# Replacements on a 72-residue minibinder against a bacterial DUF5103-domain protein

## The surface and the starting design

The patch of target that the binder covered was mostly strands, edged by loops. It was a mixed surface: asparagine, serine and threonine offered hydrogen bonds, tyrosine, phenylalanine and isoleucine offered greasy contact, and glutamates in the loops brought negative charge. The protein was a DUF5103 domain-containing protein from Bacteroidales bacterium, and the sequence shown may be only one domain of it.

Target sequence: MRNTVILILLLSLLSCDKEVYHNIPKNEKPLLKNNDTVAFMERESNVLDSFLINRTDDYTVSDKRYYQEYIILSYHKIGDNYSFEKFFVQHSANTNISIEGNYFPTYGNADPVDVTVNGIEYKSVFVRHAVNFSDSIPNTVYYSHQYGIIKYTYSDGRSYELINNIE

The binder was a minibinder, with a helix and strands meeting that patch.

Starting design: MSKELKYRLLSNVIPEKYAEKIVEMLGEDYNMNIGKVFPEEDTILLFIKRKDGDKYKPIRIRMKDGDVKVIN

Backbone model:
């Protein structure tokens, strides 16, 4: 009896000391790889916007025991020497998106929707709206965990749609 | 990424006095994006990358008593 209680207490102490990992579910991880190229076309003008993907998979650590997995997708416009990415997508427990310094806060109760973009049906798409409106930057992005950004629109009605799906 | 843009991003989510100090700490050599604000811990998580670097890395900054301190 006493030895069993001591063993239970020792097992409890071991459990309290264990590292905790909060991983991204497999179905929430993107198919986009580092150095992939993605392209978008504006629906009416056929203007092309092409990007090189920078992907980082890692963990944040808090108090050296709590590890939170995160994935960053940075979209760097091809042919642009500006050092700031056009899109920054950070996914962990939530998804945060920044477009040229405009922060799109996570909306916890917003359900994803199914949308058709460039003739392709995408499931479970998150629609994010900019906090501040400007004619010079997108005000809405359509984000898929698997495919990344699939569409972005401007307040003046310009609509850029993904044209090259990854395999 | 300019100091002015960093300041505008930060001042939307934290007090201006802390935004100023964080911008001075990062200077112009880093790009910066906001990860999460933890108001009850007086802490902000940022993702930073040197302009010539490959990867964003997380940093946590404590904002307390008029000062800022990296805590990881």
């Amino acid at each position: 009896m006493r030895n069993t209680v001591i063993l239970i207490l020792l097992l409890s102490l071991l459990s309290c000391d264990k590292e905790v990992y909060h991983n991204i579910p497999k179905n929430e991880k993107p198919l986009l790889k580092n150095n992939d190229t993605v392209a978008f076309m504006e629906r009416e003008s056929n203007v092309l916007d092409s990007f090189l993907i920078n992907r980082t998979d890692d963990y944040t650590v808090s108090d050296k025991r709590y590890y939170q997995e995160y994935i960053i997708l940075s979209y760097h416009k091809i042919g642009d020497n500006y050092s700031f990415e056009k899109f920054f997508v950070q996914h962990s427990a939530n998804t945060n998106i920044s477009i040229e310094g405009n922060y799109f806060p996570t909306y916890g109760n917003a359900d994803p929707v199914d949308v058709t973009v460039n003739g392709i049906e995408y499931k479970s798409v998150f629609v994010r709206h900019a906090v501040n409106f400007s004619d010079s930057i997108p005000n809405t992005v359509y984000y898929s965990h698997q495919y990344g950004i699939i569409k972005y629109t401007y307040s003046d009605g310009r609509s850029y749609e993904l044209i090259n799906n990854i395999e | 990424m300019s100091k002015e843009l960093k300041y505008r991003l930060l001042s939307n989510v934290i007090p201006e006095k802390y935004a100023e100090k964080i911008v001075e700490m990062l200077g112009e050599d880093y790009n910066m994006n906001i990860g999460k604000v933890f108001p009850e811990e007086d802490t902000i998580l940022l993702f930073i990358k040197r302009k010539d670097g490959d990867k964003y890395k997380p940093i946590r900054i404590r904002m307390k008593d008029g000062d800022v301190k990296v805590i990881n």

Every structure and every outcome here was computed, not measured, and any of them could be wrong.

In the starting model, the binder's F47 sat among the target's Y70, I72, F88 and Q90. Its N33 hydrogen-bonded to E85 and S98 and rested on F88, while Y56 bonded to E85. At the helix end, L5 and M1 met F84, and L9 met G101. Each round below tested its replacements against the parent, the best design so far.

## Round 1: L5I + K55S + R60Y

This trio was a poorer predicted binder than the parent, which stayed in place. In the parent, L5 on the helix packed against the target's F84, while K55 in a loop and R60 on a strand made only light contact, with T56 and with T60, V61 and S62. The variant's own contacts could not be modelled reliably. One possible reason is the loss of two positive charges beside a target that carries acidic residues, but the three changes cannot be separated.

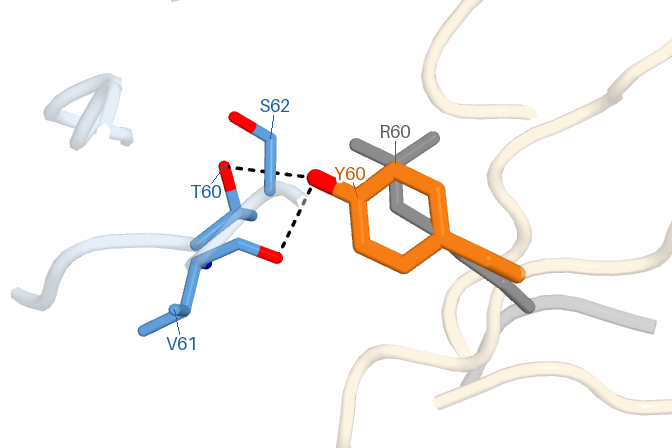
Close-up of R60Y, with the old side chain in gray, the new one in orange and the target's T60, V61 and S62 in blue. The close-ups each come from a single predicted structure, whose polar contacts are dashed; the text counts only contacts that most of the models share.

## Round 2: N33D

The single replacement N33D was predicted to impair binding, so the parent was kept. N33 lay on a binder strand, where its side chain hydrogen-bonded to the target's E85 and S98 and packed on F88. No dependable model of the new contacts was available. Aspartate is close to asparagine in size but carries a negative charge, which probably sat badly beside E85.

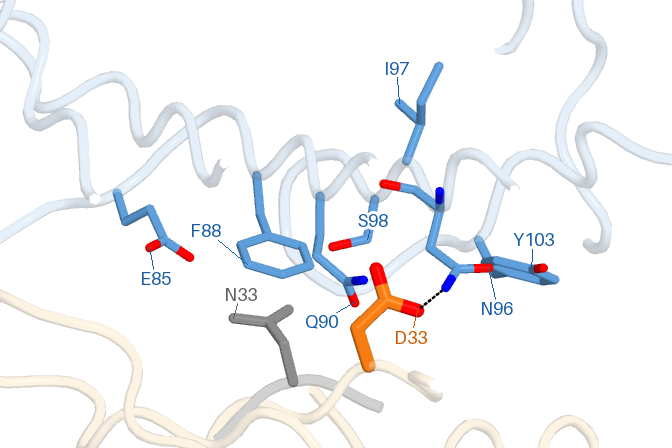
Close-up of N33D with the target's E85, F88, Q90, N96, I97, S98 and Y103.

## Round 3: N33L

N33L, tried on the same parent, also came out behind in the prediction. Leucine could still offer a greasy surface to the target's F88, but its side chain cannot hydrogen-bond, so the links to E85 and S98 would have gone. That loss is the likely reason, although the variant's pose was too uncertain to confirm it.

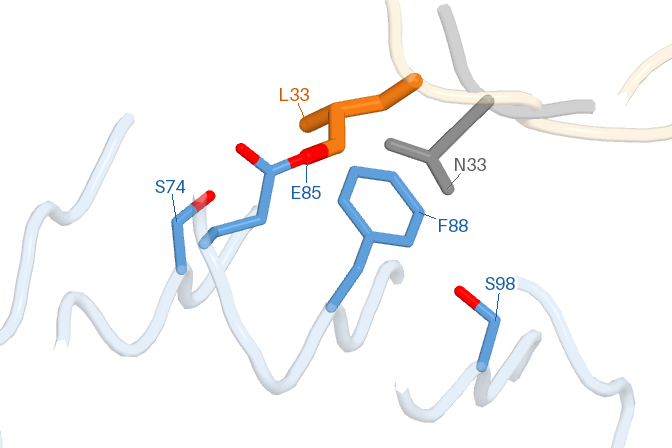
Close-up of N33L with the target's S74, E85, F88 and S98.

## Round 4: F47N + Y56E + R60I

Together these three underperformed the parent in silico, and none was carried forward. F47 had filled a patch formed by the target's Y70, I72, F88 and Q90, and Y56 had both bonded to E85 and packed against it and F88. The replacements removed two aromatic rings and set a negative charge near E85, which plausibly hurt. The new contacts were not confidently placed, and the blame cannot be divided.

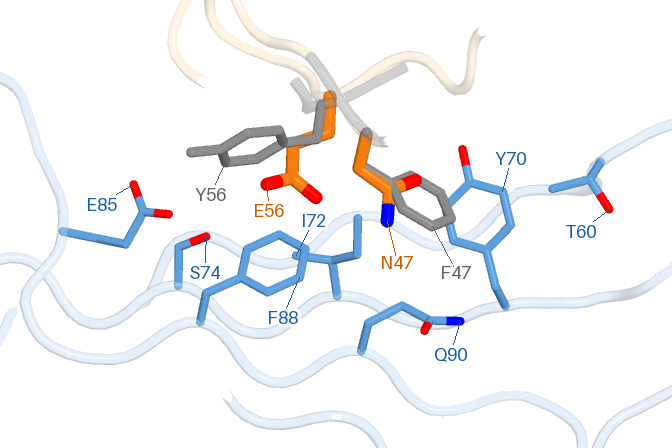
Close-up of F47N and Y56E, laid onto the parent's pose, with the target's T60, Y70, I72, S74, E85, F88 and Q90.

## Round 5: F47Y

F47Y alone was disfavored by the calculation, and phenylalanine stayed in the parent. Tyrosine keeps the aromatic ring and adds one hydroxyl group. Against Y70, I72, F88 and Q90 of the target, that extra polar group was perhaps poorly accommodated. This is an inference only, since the tyrosine's contacts were not resolved with confidence.

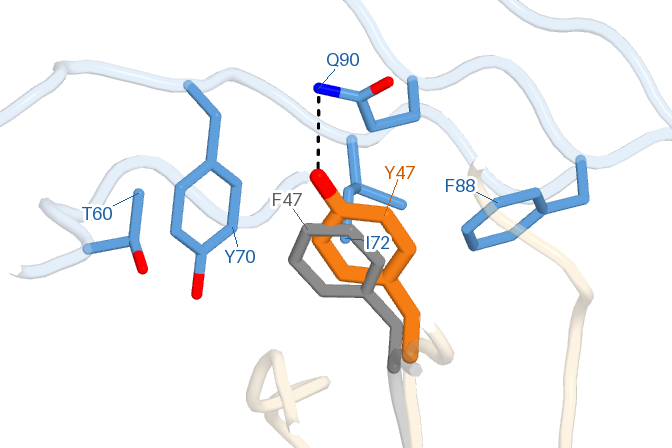
Close-up of F47Y with the target's T60, Y70, I72, F88 and Q90.

## Round 6: N31F + K51R + P58R

This set was a poorer predicted binder, and the parent was unchanged. On the binder's first strand, the N31 side chain had hydrogen-bonded to the backbone of the target's S83 and packed on F84. K51 had packed on S83, and P58 on T60. Phenylalanine cannot make the N31 hydrogen bond, which may have contributed, but nothing isolated it from the two new arginines, and the variant's pose was unreliable.

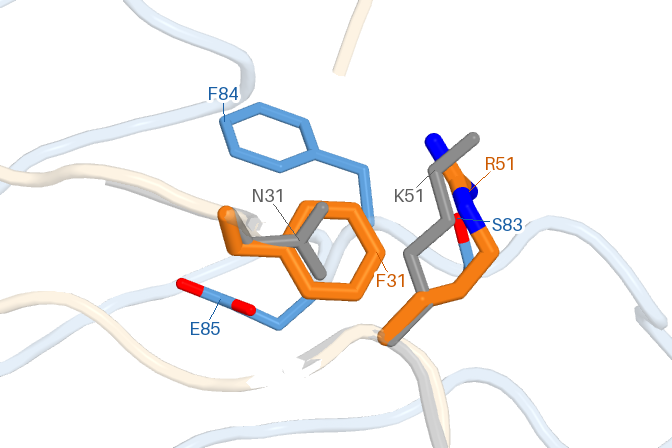
Close-up of N31F and K51R, laid onto the parent's pose, with the target's S83, F84 and E85.

## Round 7: K55L

K55L, a single change in a binder loop, was predicted to impair binding and was not kept. K55 had only grazed the target's T56, so the known contacts explain little. Exchanging a charged side chain for a greasy one at such a lightly covered spot may have been unfavorable.

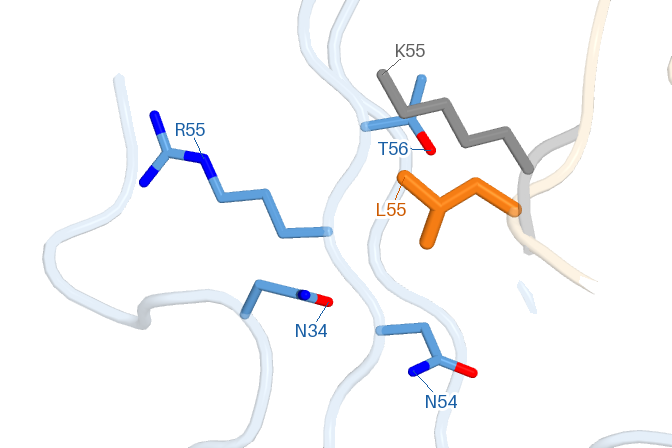
Close-up of K55L with the target's N34, N54, R55 and T56.

## Round 8: K36G

K36G came out ahead in the prediction and became the new parent. The position lies on the binder's first strand, next to G35, whose backbone hydrogen-bonded to the target's N96. Yet neither the lysine nor the glycine held a steady contact with the target, so the contacts do not explain the gain.

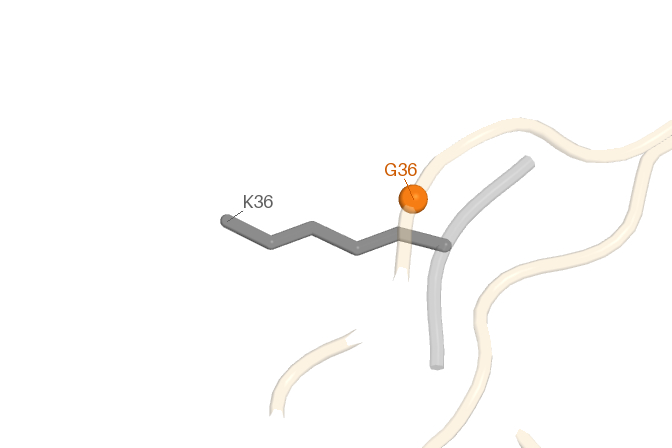
Close-up of K36G, where no target residue is close enough to be drawn.

## Round 9: L9I + I34L + R60L

Against the K36G parent, this trio underperformed in silico and was dropped. I9 kept its packing on the target's G101 but lost N102, while L34 still packed on Y103 as I34 had. The clearest change was at R60, whose side chain had hydrogen-bonded to T60 and to the backbone of V61; L60 had no steady contact. The unchanged N31 also lost its bond to the S83 backbone. Lost hydrogen bonding is a reasonable explanation, though not one assignable to a single replacement.

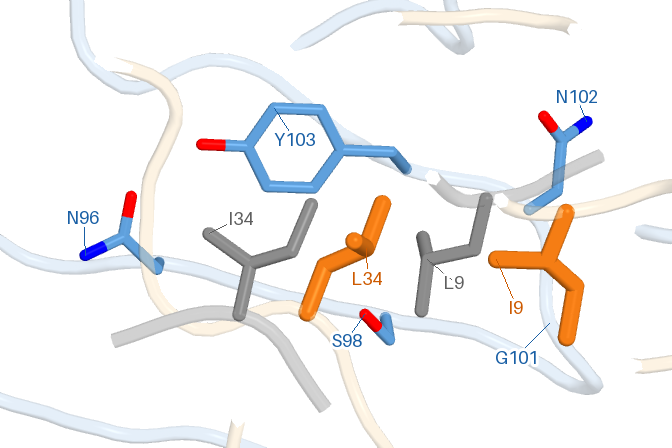
Close-up of I34L and L9I with the target's N96, S98, G101, N102 and Y103.

## Round 10: K51V + I61V

This pair was predicted to bind about as well as the parent, which therefore stayed as it was. V51 touched the target's S83 as lightly as K51 had, and position 61 met nothing steadily before or after. P58 lost its packing on Y70, evidently without much predicted cost. With so little changed at the interface, a level result was unsurprising.

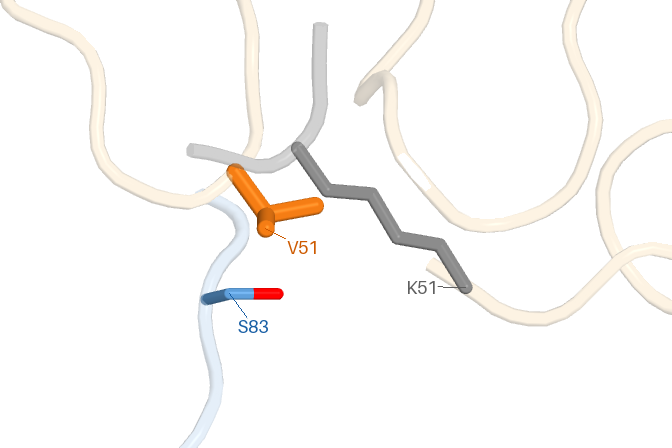
Close-up of K51V with the target's S83.

## Round 11: L5I + N12Q

The pair was a far better predicted binder than its parent, and both replacements were carried forward. On the helix, N12 had only brushed the target's N102 and N132. Q12, one carbon longer, hydrogen-bonded through its side chain to N102 and to the backbone of Y103, and packed on V131. At position 5 a light touch on F84 gave way to a light touch on G101. The new glutamine contacts are the likelier source of the gain, but L5I was never tested separately.

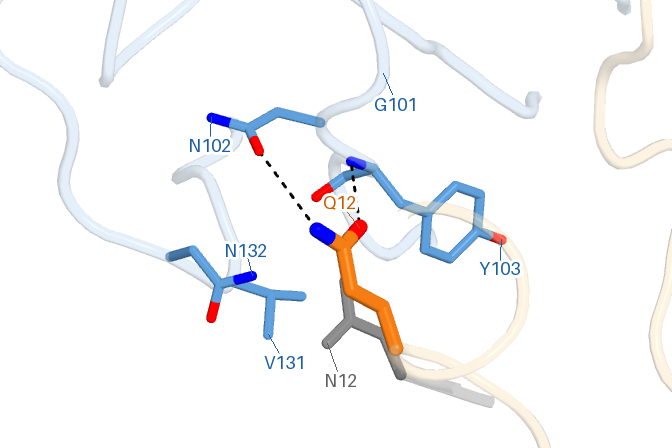
Close-up of N12Q with the target's G101, N102, Y103, V131 and N132.

## Round 12: I5E + R8H + N33G

This trio fell far behind the new parent in the prediction, and the parent was retained. E5 lost the light contact with the target's G101. H8 actually gained, packing on G101 and hydrogen-bonding to N132. G33, having no side chain, gave up the bond to E85 and most of the packing on F88. That loss may have outweighed the gains, but the three changes came together.

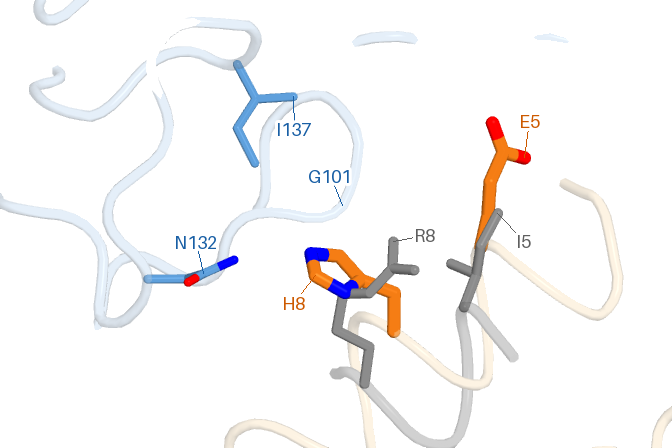
Close-up of R8H and I5E with the target's G101, N132 and I137.

## Round 13: L9I + I34F + K55M

These three were strongly disfavored by the calculation, leaving the parent unchanged. F34 reached both N96 and Y103 of the target, where I34 had packed on Y103 alone, but I9 lost Y103. Elsewhere, Q12 lost its bond to the Y103 backbone, F47 its packing on T60, and Y56 its packing on I72. The larger phenylalanine may have disturbed its surroundings, though the group hides which change mattered.

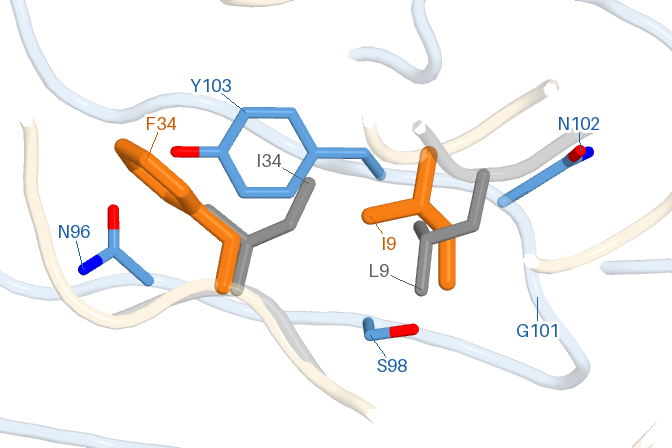
Close-up of I34F and L9I with the target's N96, S98, G101, N102 and Y103.

## Round 14: M1V + F47M

The pair was a far poorer predicted binder, and neither replacement was kept. V1 lost the packing that M1 had made on the target's F84. M47 still met Y70, I72 and F88, but no longer packed on T60 or Q90. Methionine is greasy but has no aromatic ring, so a weaker fit at 47 is plausible, with the loss at position 1 possibly adding to it.

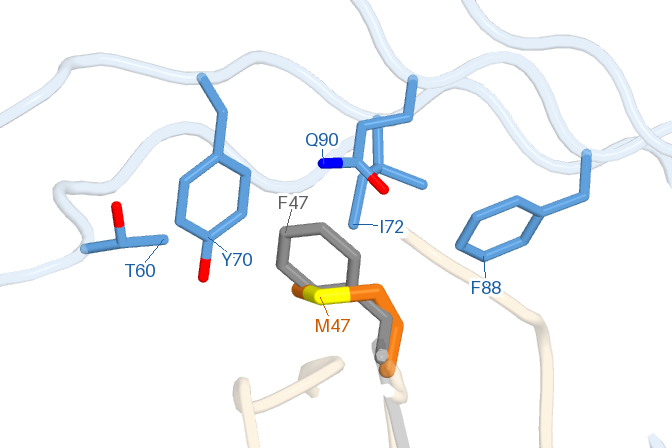
Close-up of F47M with the target's T60, Y70, I72, F88 and Q90.

## Round 15: M32A + Y56W + N72Q

This trio outperformed the parent in silico, and all three replacements were carried forward. W56 gave up the tyrosine's hydrogen bond to the target's E85 but kept the packing on I72, E85 and F88. Position 32 had no steady contact either way, and Q72 only grazed V61. Tryptophan's larger aromatic surface may have made up for the lost bond, but the credit belongs to the group.

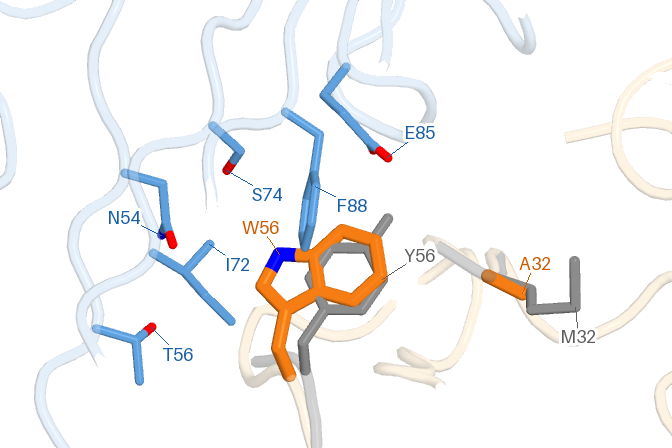
Close-up of Y56W and M32A with the target's N54, T56, I72, S74, E85 and F88.

## Round 16: W56V + R60S

Against the tryptophan-bearing parent, this pair was predicted to impair binding severely, and the parent stood. W56 had packed on the target's I72, E85 and F88, and R60 had lightly touched T60, V61 and S62. Valine is much smaller and not aromatic, so lost packing is a likely cause. The serine also removed a charge, and the new contacts could not be modelled with confidence.

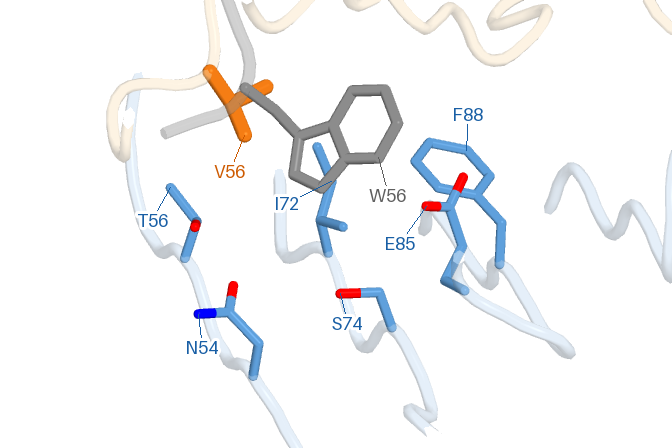
Close-up of W56V, laid onto the parent's pose, with the target's N54, T56, I72, S74, E85 and F88.

## The design that came through

The best design was the parent from round 15, which carried L5I, N12Q, M32A, K36G, Y56W and N72Q. It was a far better predicted binder than the starting design, and its interface was modelled with confidence.

Best design: MSKEIKYRLLSQVIPEKYAEKIVEMLGEDYNANIGGVFPEEDTILLFIKRKDGDKWKPIRIRMKDGDVKVIQ

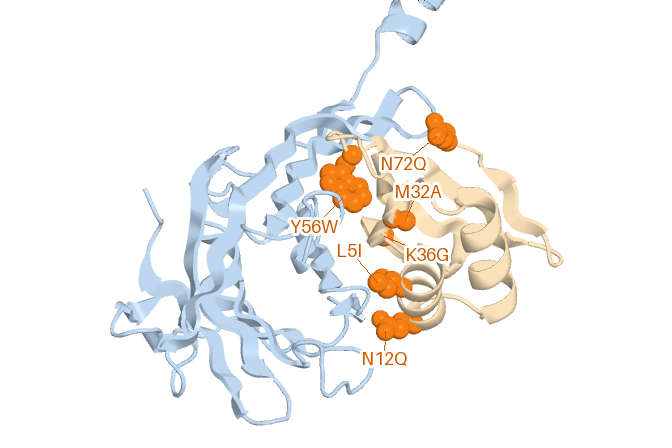
The whole complex, with the target in pale blue, the binder in pale orange and the side chains that differ from the start as orange spheres.

## What this target wants from a binder

The predictions favor an aromatic, greasy center. Position 47 wants phenylalanine, against the target's T60, Y70, I72, F88 and Q90: tyrosine alone did worse, and asparagine and methionine appeared only in losing groups. Position 56 seems to want a broad aromatic side chain over I72, E85 and F88. Tryptophan arrived in a winning group, while glutamate and valine sat in losing ones.

Around that center, the predictions favor neutral polar side chains that can hydrogen-bond. N33, beside E85, is the best supported, since aspartate and leucine each failed alone. N31, which reached E85 and the S83 backbone, probably matters too, though its one replacement was tested in a group. On the helix, Q12 is favored for its reach to N102 and the Y103 backbone, with the caveat that it came in with L5I.

L9 and I34, which both met Y103, are best left alone, as is R60; every change there belonged to a losing group. K55 is also better kept, since leucine alone did worse despite the slight contact. K36G is a reminder that a helpful replacement need not touch the target at all.

What to avoid, on these predictions, is negative charge facing E85, greasy side chains where N33 makes its hydrogen bonds, and anything small or polar in place of the aromatics at 47 and 56.